# Varying an antibody against a bacterial plasmid stabilization protein

The surface that this antibody covered on its target, a bacterial plasmid stabilization protein, was mostly helical. Leucines lay among charged and polar side chains, with an aromatic stretch of strand and a short loop completing the site.

Target sequence: MTDYRFTSSALTELKQATLHYEEMENGLGGSFLDEVDATVARILADPNAWHPLSPRTRRCRTHRFPFGLPYQIRSTEILITAVMDLRRDPTRWKTLL

Starting antibody Fv: VH: QVQLVQSGAEVKKPGASVKVSCKASGYMFTLLDIHWVRQAPGQGLEWMGYIMPLIDLTKYNEKFRGKATMTSDTSASTAYMELSSLRSDDTAVYYCARYTYHLGYFDYWGQGTTVTVSS VL: DIVMTQSPSTLSASVGDRVTITCKASQDIDTKLAWYQQKPGKAPKLLISDATSLQSGVPSRFSGSGSGTEFTLTISSLQPDDFATYFCQQSYTLPFTFGQGTKLEIK

Folding the sequences together gives this model.
Amino acid sequence: MTDYRFTSSALTELKQATLHYEEMENGLGGSFLDEVDATVARILADPNAWHPLSPRTRRCRTHRFPFGLPYQIRSTEILITAVMDLRRDPTRWKTLL
Amino acid sequence: QVQLVQSGAEVKKPGASVKVSCKASGYMFTLLDIHWVRQAPGQGLEWMGYIMPLIDLTKYNEKFRGKATMTSDTSASTAYMELSSLRSDDTAVYYCARYTYHLGYFDYWGQGTTVTVSS
Amino acid sequence: DIVMTQSPSTLSASVGDRVTITCKASQDIDTKLAWYQQKPGKAPKLLISDATSLQSGVPSRFSGSGSGTEFTLTISSLQPDDFATYFCQQSYTLPFTFGQGTKLEIK
Repeated sequence: MTDYRFTSSALTELKQATLHYEEMENGLGGSFLDEVDATVARILADPNAWHPLSPRTRRCRTHRFPFGLPYQIRSTEILITAVMDLRRDPTRWKTLL
Repeated sequence: QVQLVQSGAEVKKPGASVKVSCKASGYMFTLLDIHWVRQAPGQGLEWMGYIMPLIDLTKYNEKFRGKATMTSDTSASTAYMELSSLRSDDTAVYYCARYTYHLGYFDYWGQGTTVTVSS
Repeated sequence: DIVMTQSPSTLSASVGDRVTITCKASQDIDTKLAWYQQKPGKAPKLLISDATSLQSGVPSRFSGSGSGTEFTLTISSLQPDDFATYFCQQSYTLPFTFGQGTKLEIK
């Protein structure tokens, strides 16, 4: 079973997005986190199945929210490098390559 | 495997306080909420509230507001519930449980912590 | 608060029987209902989520049905391991609430 973790910047983005959704509606932040968890599960089940962003970085999208999880396959773990709002400036994710 | 391990049984006198711990393993602690549910002897289950560890957000059943305080330590993957000003009717088994929003229910439970309040 | 009312409170049955437990909500909760099994001295175990969805590892003799205000848990052929207390729980709105429980006893 492949382990995973979030980078510190990805955790910050996760917290910020979760707070945003929870401020919009009670329980929506929790629903967002649940979708992130489900997205990580999809990555772990088939790490090579998702859209490549670069030679070392791929991205898997959330289903119910407009977010993507860029990640890298490392020797002992999957590293989630960002929690990206896909409707924002696309050039931000080039710094994650 | 997902596992929630709670602290051991407590016997307290009225007016004391108690802090129950719930240590999580097998998943990323900050991604899912921890809820607390009590069961008085021979009684049903009562939802007490929850903590969302990632953003340190708590919500309480109004019945337990002021009685229970829920906290977490993300570095230790542990949730806590403190009960204050204990009375005999606080005698119960206290469970922590993991909530998953896509299921909408509690998929994993701690083993329970018996708190007995007696003079 | 949404009141969840189970019936019956106690049910006596024999191995092999088909048993049915009913849960009524005080308002429409769509399909936001779960069923739990609890044995003495143990934590509750999730059997069914979202009214009808059987959890992994739960025997297929367990089934759930209903929507809105009335829900049913059915055990098609009762086994010795099934003697326990059963609870329904709504997750439609906070505070989450449980039915008072149904104790399933050996006849």

Residues are numbered sequentially along each chain, not by an antibody scheme. The starting contacts came from the three heavy-chain binding loops, CDR-H1, CDR-H2 and CDR-H3, rather than from light-chain residues. Each mutant was compared with its parent, the best design up to that point. All structures and changes in binding were computed, not measured.

## Heavy-chain Leu54 to Gly

Leu54, in CDR-H2, nestled against the target's helical residues Leu14, Lys15, Thr18 and Leu33. With glycine there, the antibody was predicted to bind far worse. It could not be placed reliably on the target, probably because removing the side chain emptied a hydrophobic site and loosened the loop.

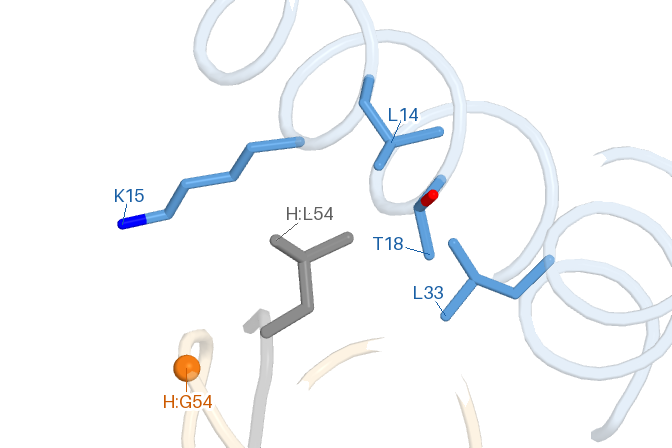
Heavy-chain Leu54 (gray) to Gly (orange), overlaid on the parent's pose, with target Leu14, Lys15, Thr18 and Leu33 in blue. These views use one predicted model apiece and draw its polar contacts as dashes; the text counts only contacts that most of the models share.

## Heavy-chain Leu31 to His

In CDR-H1, Leu31 lay against target Tyr4 and Asp37. The histidine mutant was predicted to bind worse. Its ring left Tyr4, reached target Phe6 and Leu14 and hydrogen-bonded to Asp37. Meanwhile, heavy-chain Met28 lost target Phe6 and heavy-chain Tyr101 lost target Ser31, so the new bond may not have repaid the disturbed packing.

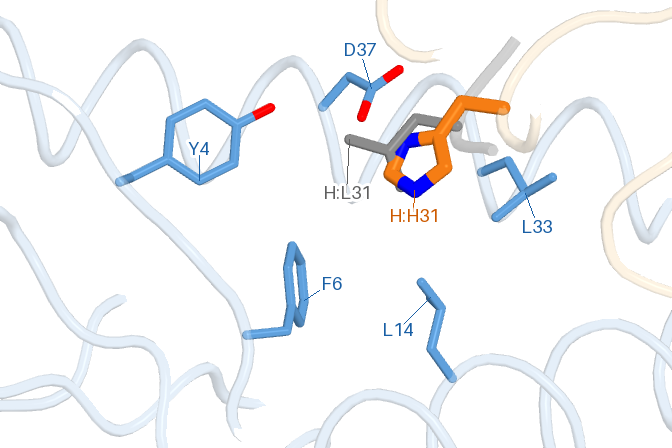
Heavy-chain Leu31 to His, with target Tyr4, Phe6, Leu14 and Asp37.

## Heavy-chain His102 to Arg

His102 of CDR-H3 held target Asp34 through packing and hydrogen bonds, including a backbone bond. Arginine left predicted binding about the same, and the parent was retained. It kept the packing and backbone bond and formed a salt bridge, but heavy-chain Tyr101 lost its own backbone bond to Asp34. Gain and loss plausibly cancelled.

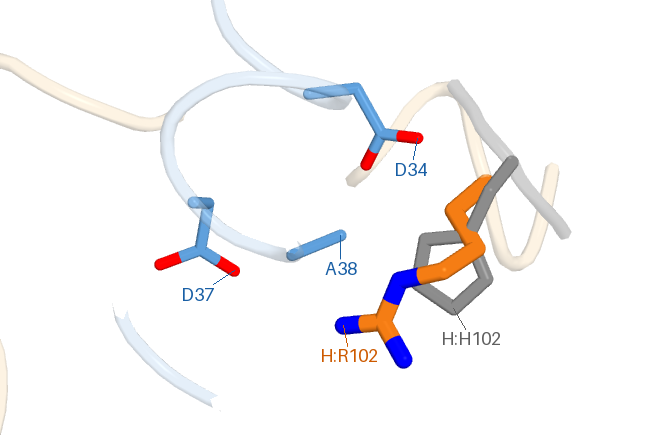
Heavy-chain His102 to Arg, with target Asp34, Asp37 and Ala38.

## Heavy-chain Leu54 to Tyr

Tyrosine replaced the leucine that sat among target Leu14, Lys15, Thr18 and Leu33. This mutant was predicted to bind far worse, and no dependable complex emerged. The long, rigid ring and its hydroxyl were probably hard to accommodate against the helices.

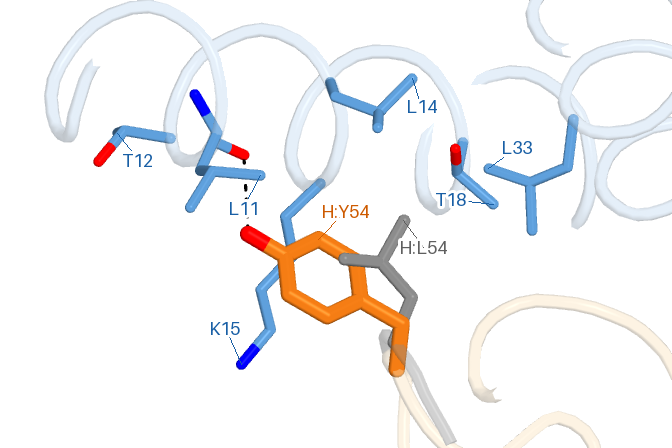
Heavy-chain Leu54 to Tyr, with target Leu11, Leu14, Lys15, Thr18 and Leu33.

## Heavy-chain Met28 to Ile

Met28 stretched from CDR-H1 to the target's strand residues Tyr4 and Phe6 and its helical Leu11. Isoleucine made predicted binding worse. It still met the aromatic rings but missed Leu11. Branching next to the backbone may have made it less adaptable to this patch than flexible methionine.

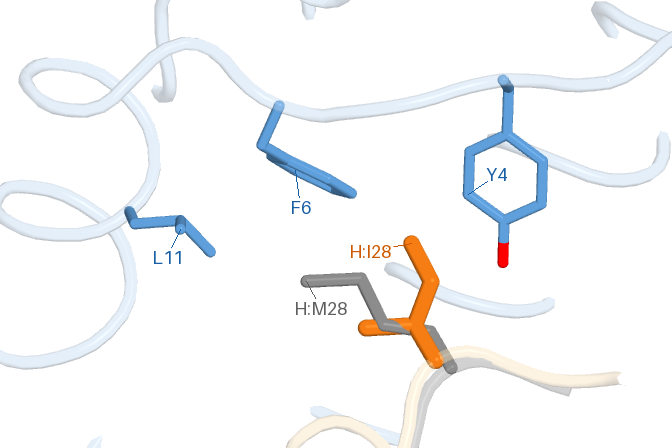
Heavy-chain Met28 to Ile, with target Tyr4, Phe6 and Leu11.

## Heavy-chain Leu57 to His

Leu57 of CDR-H2 rested on target Glu22. With histidine in its place, the antibody was predicted to bind worse. The ring hydrogen-bonded to Glu22, while the bond between heavy-chain Lys59 and target Asn26 disappeared. This was apparently a poor exchange, a reminder to check a mutation's neighbours.

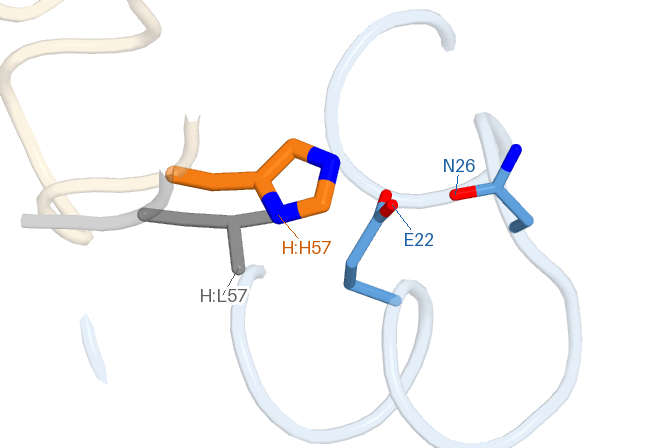
Heavy-chain Leu57 to His, with target Glu22 and Asn26.

## Heavy-chain Thr30 to Val

Thr30, in CDR-H1, only grazed target Leu33. The valine mutant was predicted to bind better and became the parent. Its contact with Leu33 was just as marginal, so the interface did not explain the gain. Exchanging a hydroxyl for a methyl may have suited the loop's own packing.

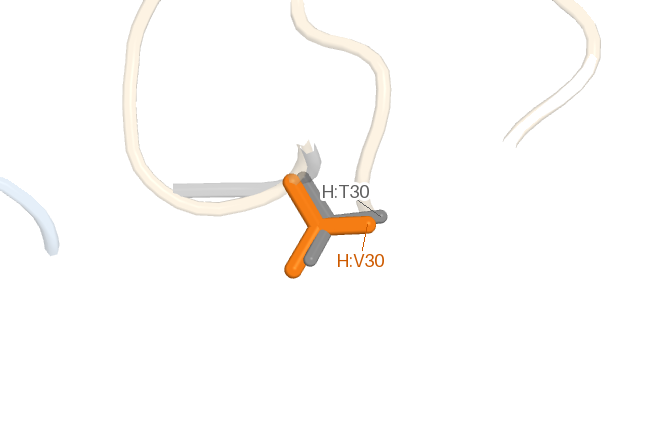
Heavy-chain Thr30 to Val, with no target residue near enough to draw.

## Heavy-chain Lys59 to Asp

Lys59 of CDR-H2 made a hydrogen bond to Asn26 in the target's loop. Aspartate was predicted to make binding far worse. It found no lasting contact with the target, probably being too short, and its negative charge may have been unwelcome near an acidic surface.

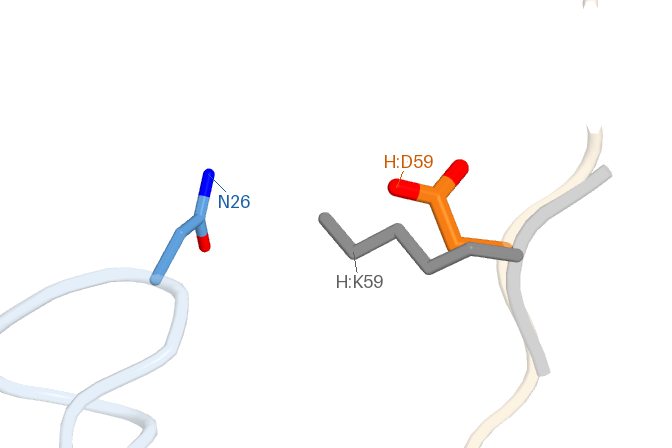
Heavy-chain Lys59 to Asp, with target Asn26.

## Heavy-chain Tyr105 to Ala

Tyr105 belonged to CDR-H3 but had no persistent contact with the target. Trimmed to alanine, it gave a mutant predicted to bind better, which was carried forward. Alanine did not engage the target either, so the effect was presumably indirect, perhaps through the way the loop settled.

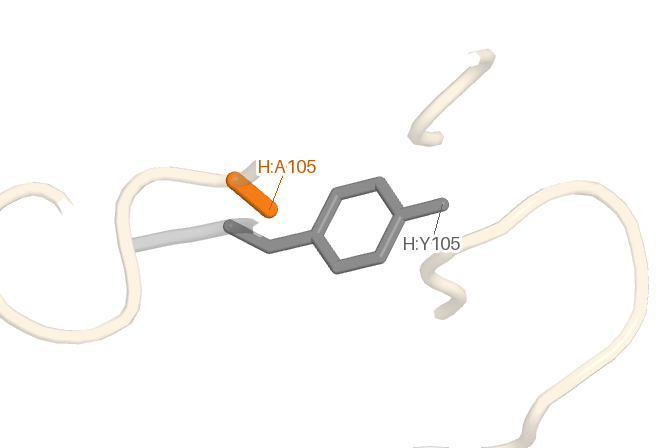
Heavy-chain Tyr105 to Ala, with no target residue close enough to show.

## Heavy-chain Leu54 to Phe

Phenylalanine took over leucine's place against target Leu14, Lys15, Thr18 and Leu33. Predicted binding was far worse, although the ring touched the same residues. Contacts alone therefore did not account for the loss. A flat ring probably fitted this site less well than a branched aliphatic chain.

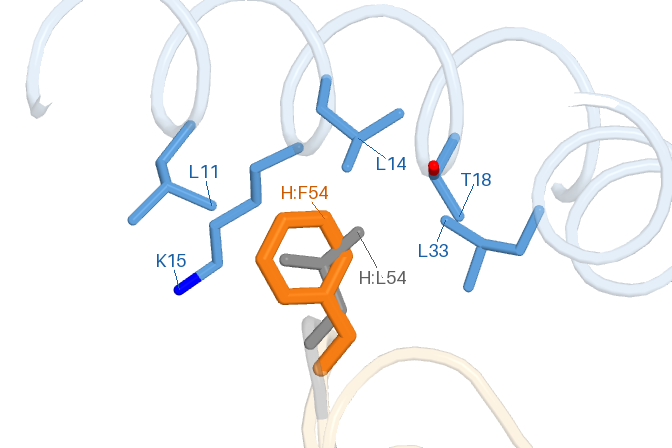
Heavy-chain Leu54 to Phe, with target Leu11, Leu14, Lys15, Thr18 and Leu33.

## Heavy-chain Leu54 to Asp

Aspartate put a charge where leucine had met target Leu14, Lys15, Thr18 and Leu33. The mutant was predicted to bind far worse. It kept Lys15 and Leu33 and hydrogen-bonded to Thr18, but lost Leu14. Elsewhere, heavy-chain Met28 gained a backbone hydrogen bond to target Tyr4, and heavy-chain Leu32 pressed against target Asp34. The cost of burying a carboxylate among leucines likely outweighed these additions.

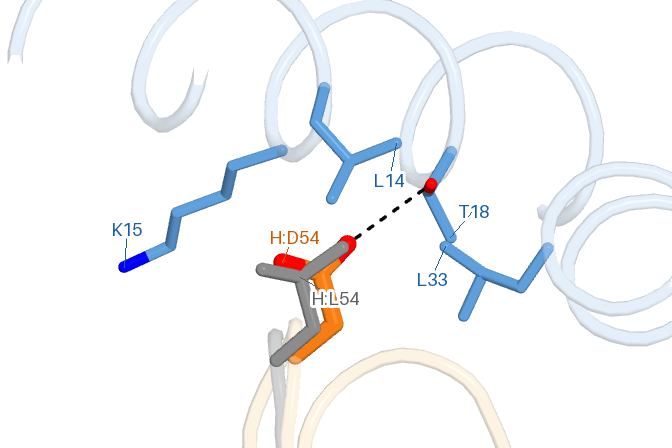
Heavy-chain Leu54 to Asp, with target Leu14, Lys15, Thr18 and Leu33.

## Heavy-chain Ile55 to Val

Ile55 of CDR-H2 lay along a target helix at Thr18, Leu19 and Glu22. The valine mutant was predicted to bind about as well and was not adopted. Shorter by a carbon, it kept Thr18 and Leu19, suggesting that the lost reach to Glu22 mattered little.

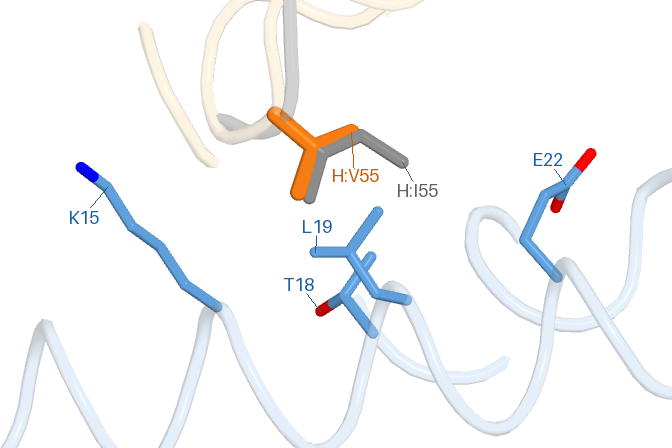
Heavy-chain Ile55 to Val, with target Lys15, Thr18, Leu19 and Glu22.

## Heavy-chain Ile55 to Tyr

The same isoleucine, touching target Thr18, Leu19 and Glu22, was next changed to tyrosine. The antibody was predicted to bind far worse. Its position on the target became uncertain, perhaps because the ring needed more room than the helix allowed.

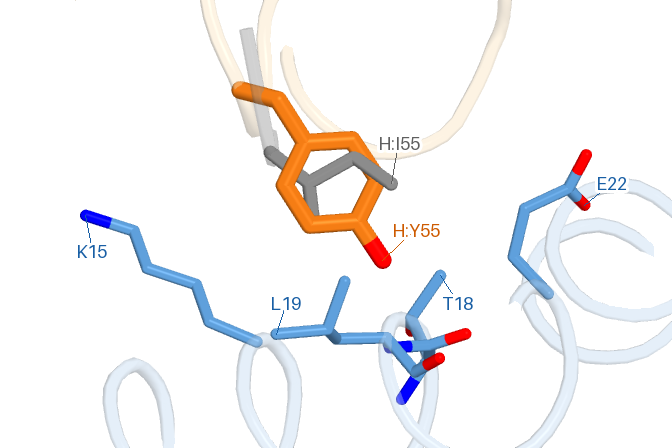
Heavy-chain Ile55 to Tyr, with target Lys15, Thr18, Leu19 and Glu22.

## Heavy-chain Ile55 to Phe

Phenylalanine brought a purely nonpolar ring to isoleucine's site on target Thr18, Leu19 and Glu22. Predicted binding was again far worse, with no trustworthy model of the complex. This pointed to aromatic bulk, more than tyrosine's hydroxyl, as the likely difficulty.

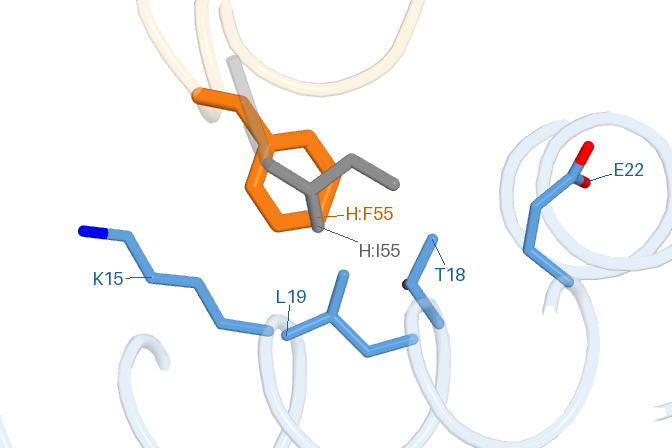
Heavy-chain Ile55 to Phe, with target Lys15, Thr18, Leu19 and Glu22.

## Heavy-chain Leu32 to His

Leu32, in CDR-H1, lightly brushed target Asp34 and Asp37. With histidine, the antibody was predicted to bind better, and this mutant became the parent. The new side chain hydrogen-bonded to Asp37. A donor probably suited this acidic stretch of helix better than a hydrocarbon that offered carboxylates little.

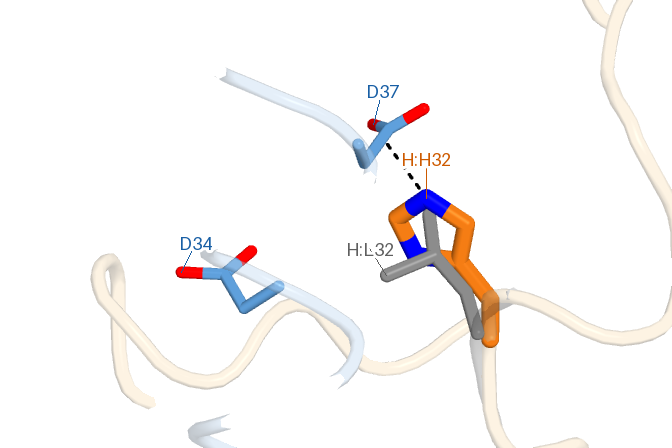
Heavy-chain Leu32 to His, with target Asp34 and Asp37.

## Heavy-chain Met28 to Leu

In this parent, Met28 leaned on target Tyr4 and Phe6. Leucine left predicted binding essentially unchanged, so methionine stayed. The aromatic contacts were preserved, suggesting that a hydrophobic side chain branching farther from the backbone than isoleucine could do the same job.

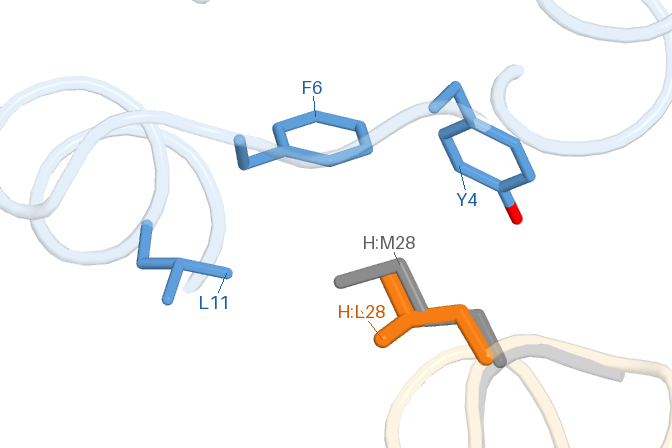
Heavy-chain Met28 to Leu, with target Tyr4, Phe6 and Leu11.

## Heavy-chain Thr100 to Ala

Thr100 of CDR-H3 made only glancing contact with target Asp34. The alanine mutant was predicted to bind much like the parent and was set aside. Alanine was similarly peripheral, so threonine's hydroxyl probably contributed little.

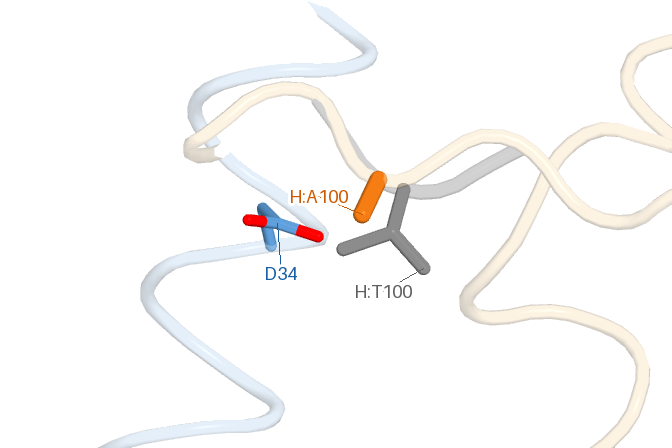
Heavy-chain Thr100 to Ala, with target Asp34.

## Heavy-chain Tyr101 to Arg

Tyr101, also in CDR-H3, spread over target Gly27, Gly30, Ser31 and Asp34. The arginine mutant was predicted to bind worse and was not kept. It retained Gly30 and Asp34 but formed no salt bridge. Glycines leave a flat, open surface, which a ring probably covered better than a flexible chain.

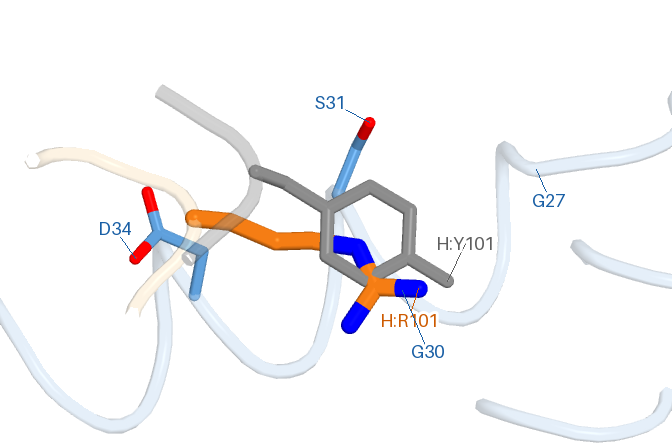
Heavy-chain Tyr101 to Arg, with target Gly27, Gly30, Ser31 and Asp34.

## The resulting antibody

The best design combined heavy-chain Thr30 to Val, Tyr105 to Ala and Leu32 to His with the original light-chain sequence. It was predicted to bind far better than the start, and its interface was modelled with confidence.

Final sequence: VH: QVQLVQSGAEVKKPGASVKVSCKASGYMFVLHDIHWVRQAPGQGLEWMGYIMPLIDLTKYNEKFRGKATMTSDTSASTAYMELSSLRSDDTAVYYCARYTYHLGAFDYWGQGTTVTVSS VL: DIVMTQSPSTLSASVGDRVTITCKASQDIDTKLAWYQQKPGKAPKLLISDATSLQSGVPSRFSGSGSGTEFTLTISSLQPDDFATYFCQQSYTLPFTFGQGTKLEIK

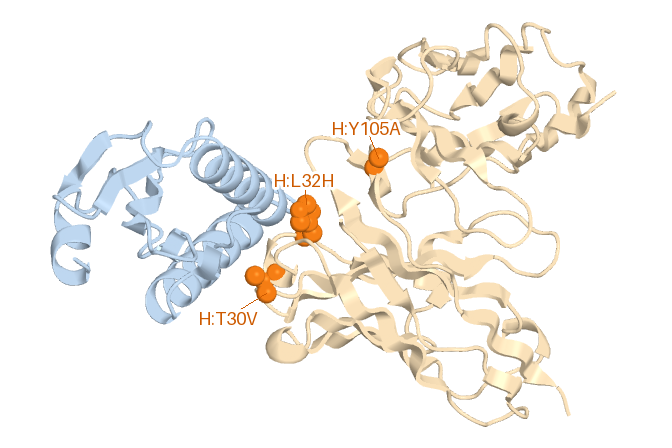
The final complex, with the target pale blue, the antibody pale orange and the mutated side chains as orange spheres.

## What this target wanted from a binder

Against the target's helices, the predictions favored compact aliphatic side chains: leucine at heavy-chain 54, and isoleucine or valine at 55. Methionine or leucine at heavy-chain 28 suited the aromatic strand, and tyrosine at heavy-chain 101 suited the glycine-rich patch.

The polar sites favored hydrogen-bond donors: heavy-chain Lys59 for target Asn26, heavy-chain His32 for target Asp37, and histidine or arginine at heavy-chain 102 for target Asp34. Heavy-chain Val30 and Ala105 were also preferred, for reasons the contacts did not reveal.

The heavy-chain changes most strongly disfavored were aromatic rings at 54 or 55, glycine or aspartate at 54, and aspartate at 59. Isoleucine at 28, arginine at 101 and histidine at 31 or 57 were also best avoided. Those histidines suggested that a new hydrogen bond was worth little when it came at the expense of neighbouring contacts.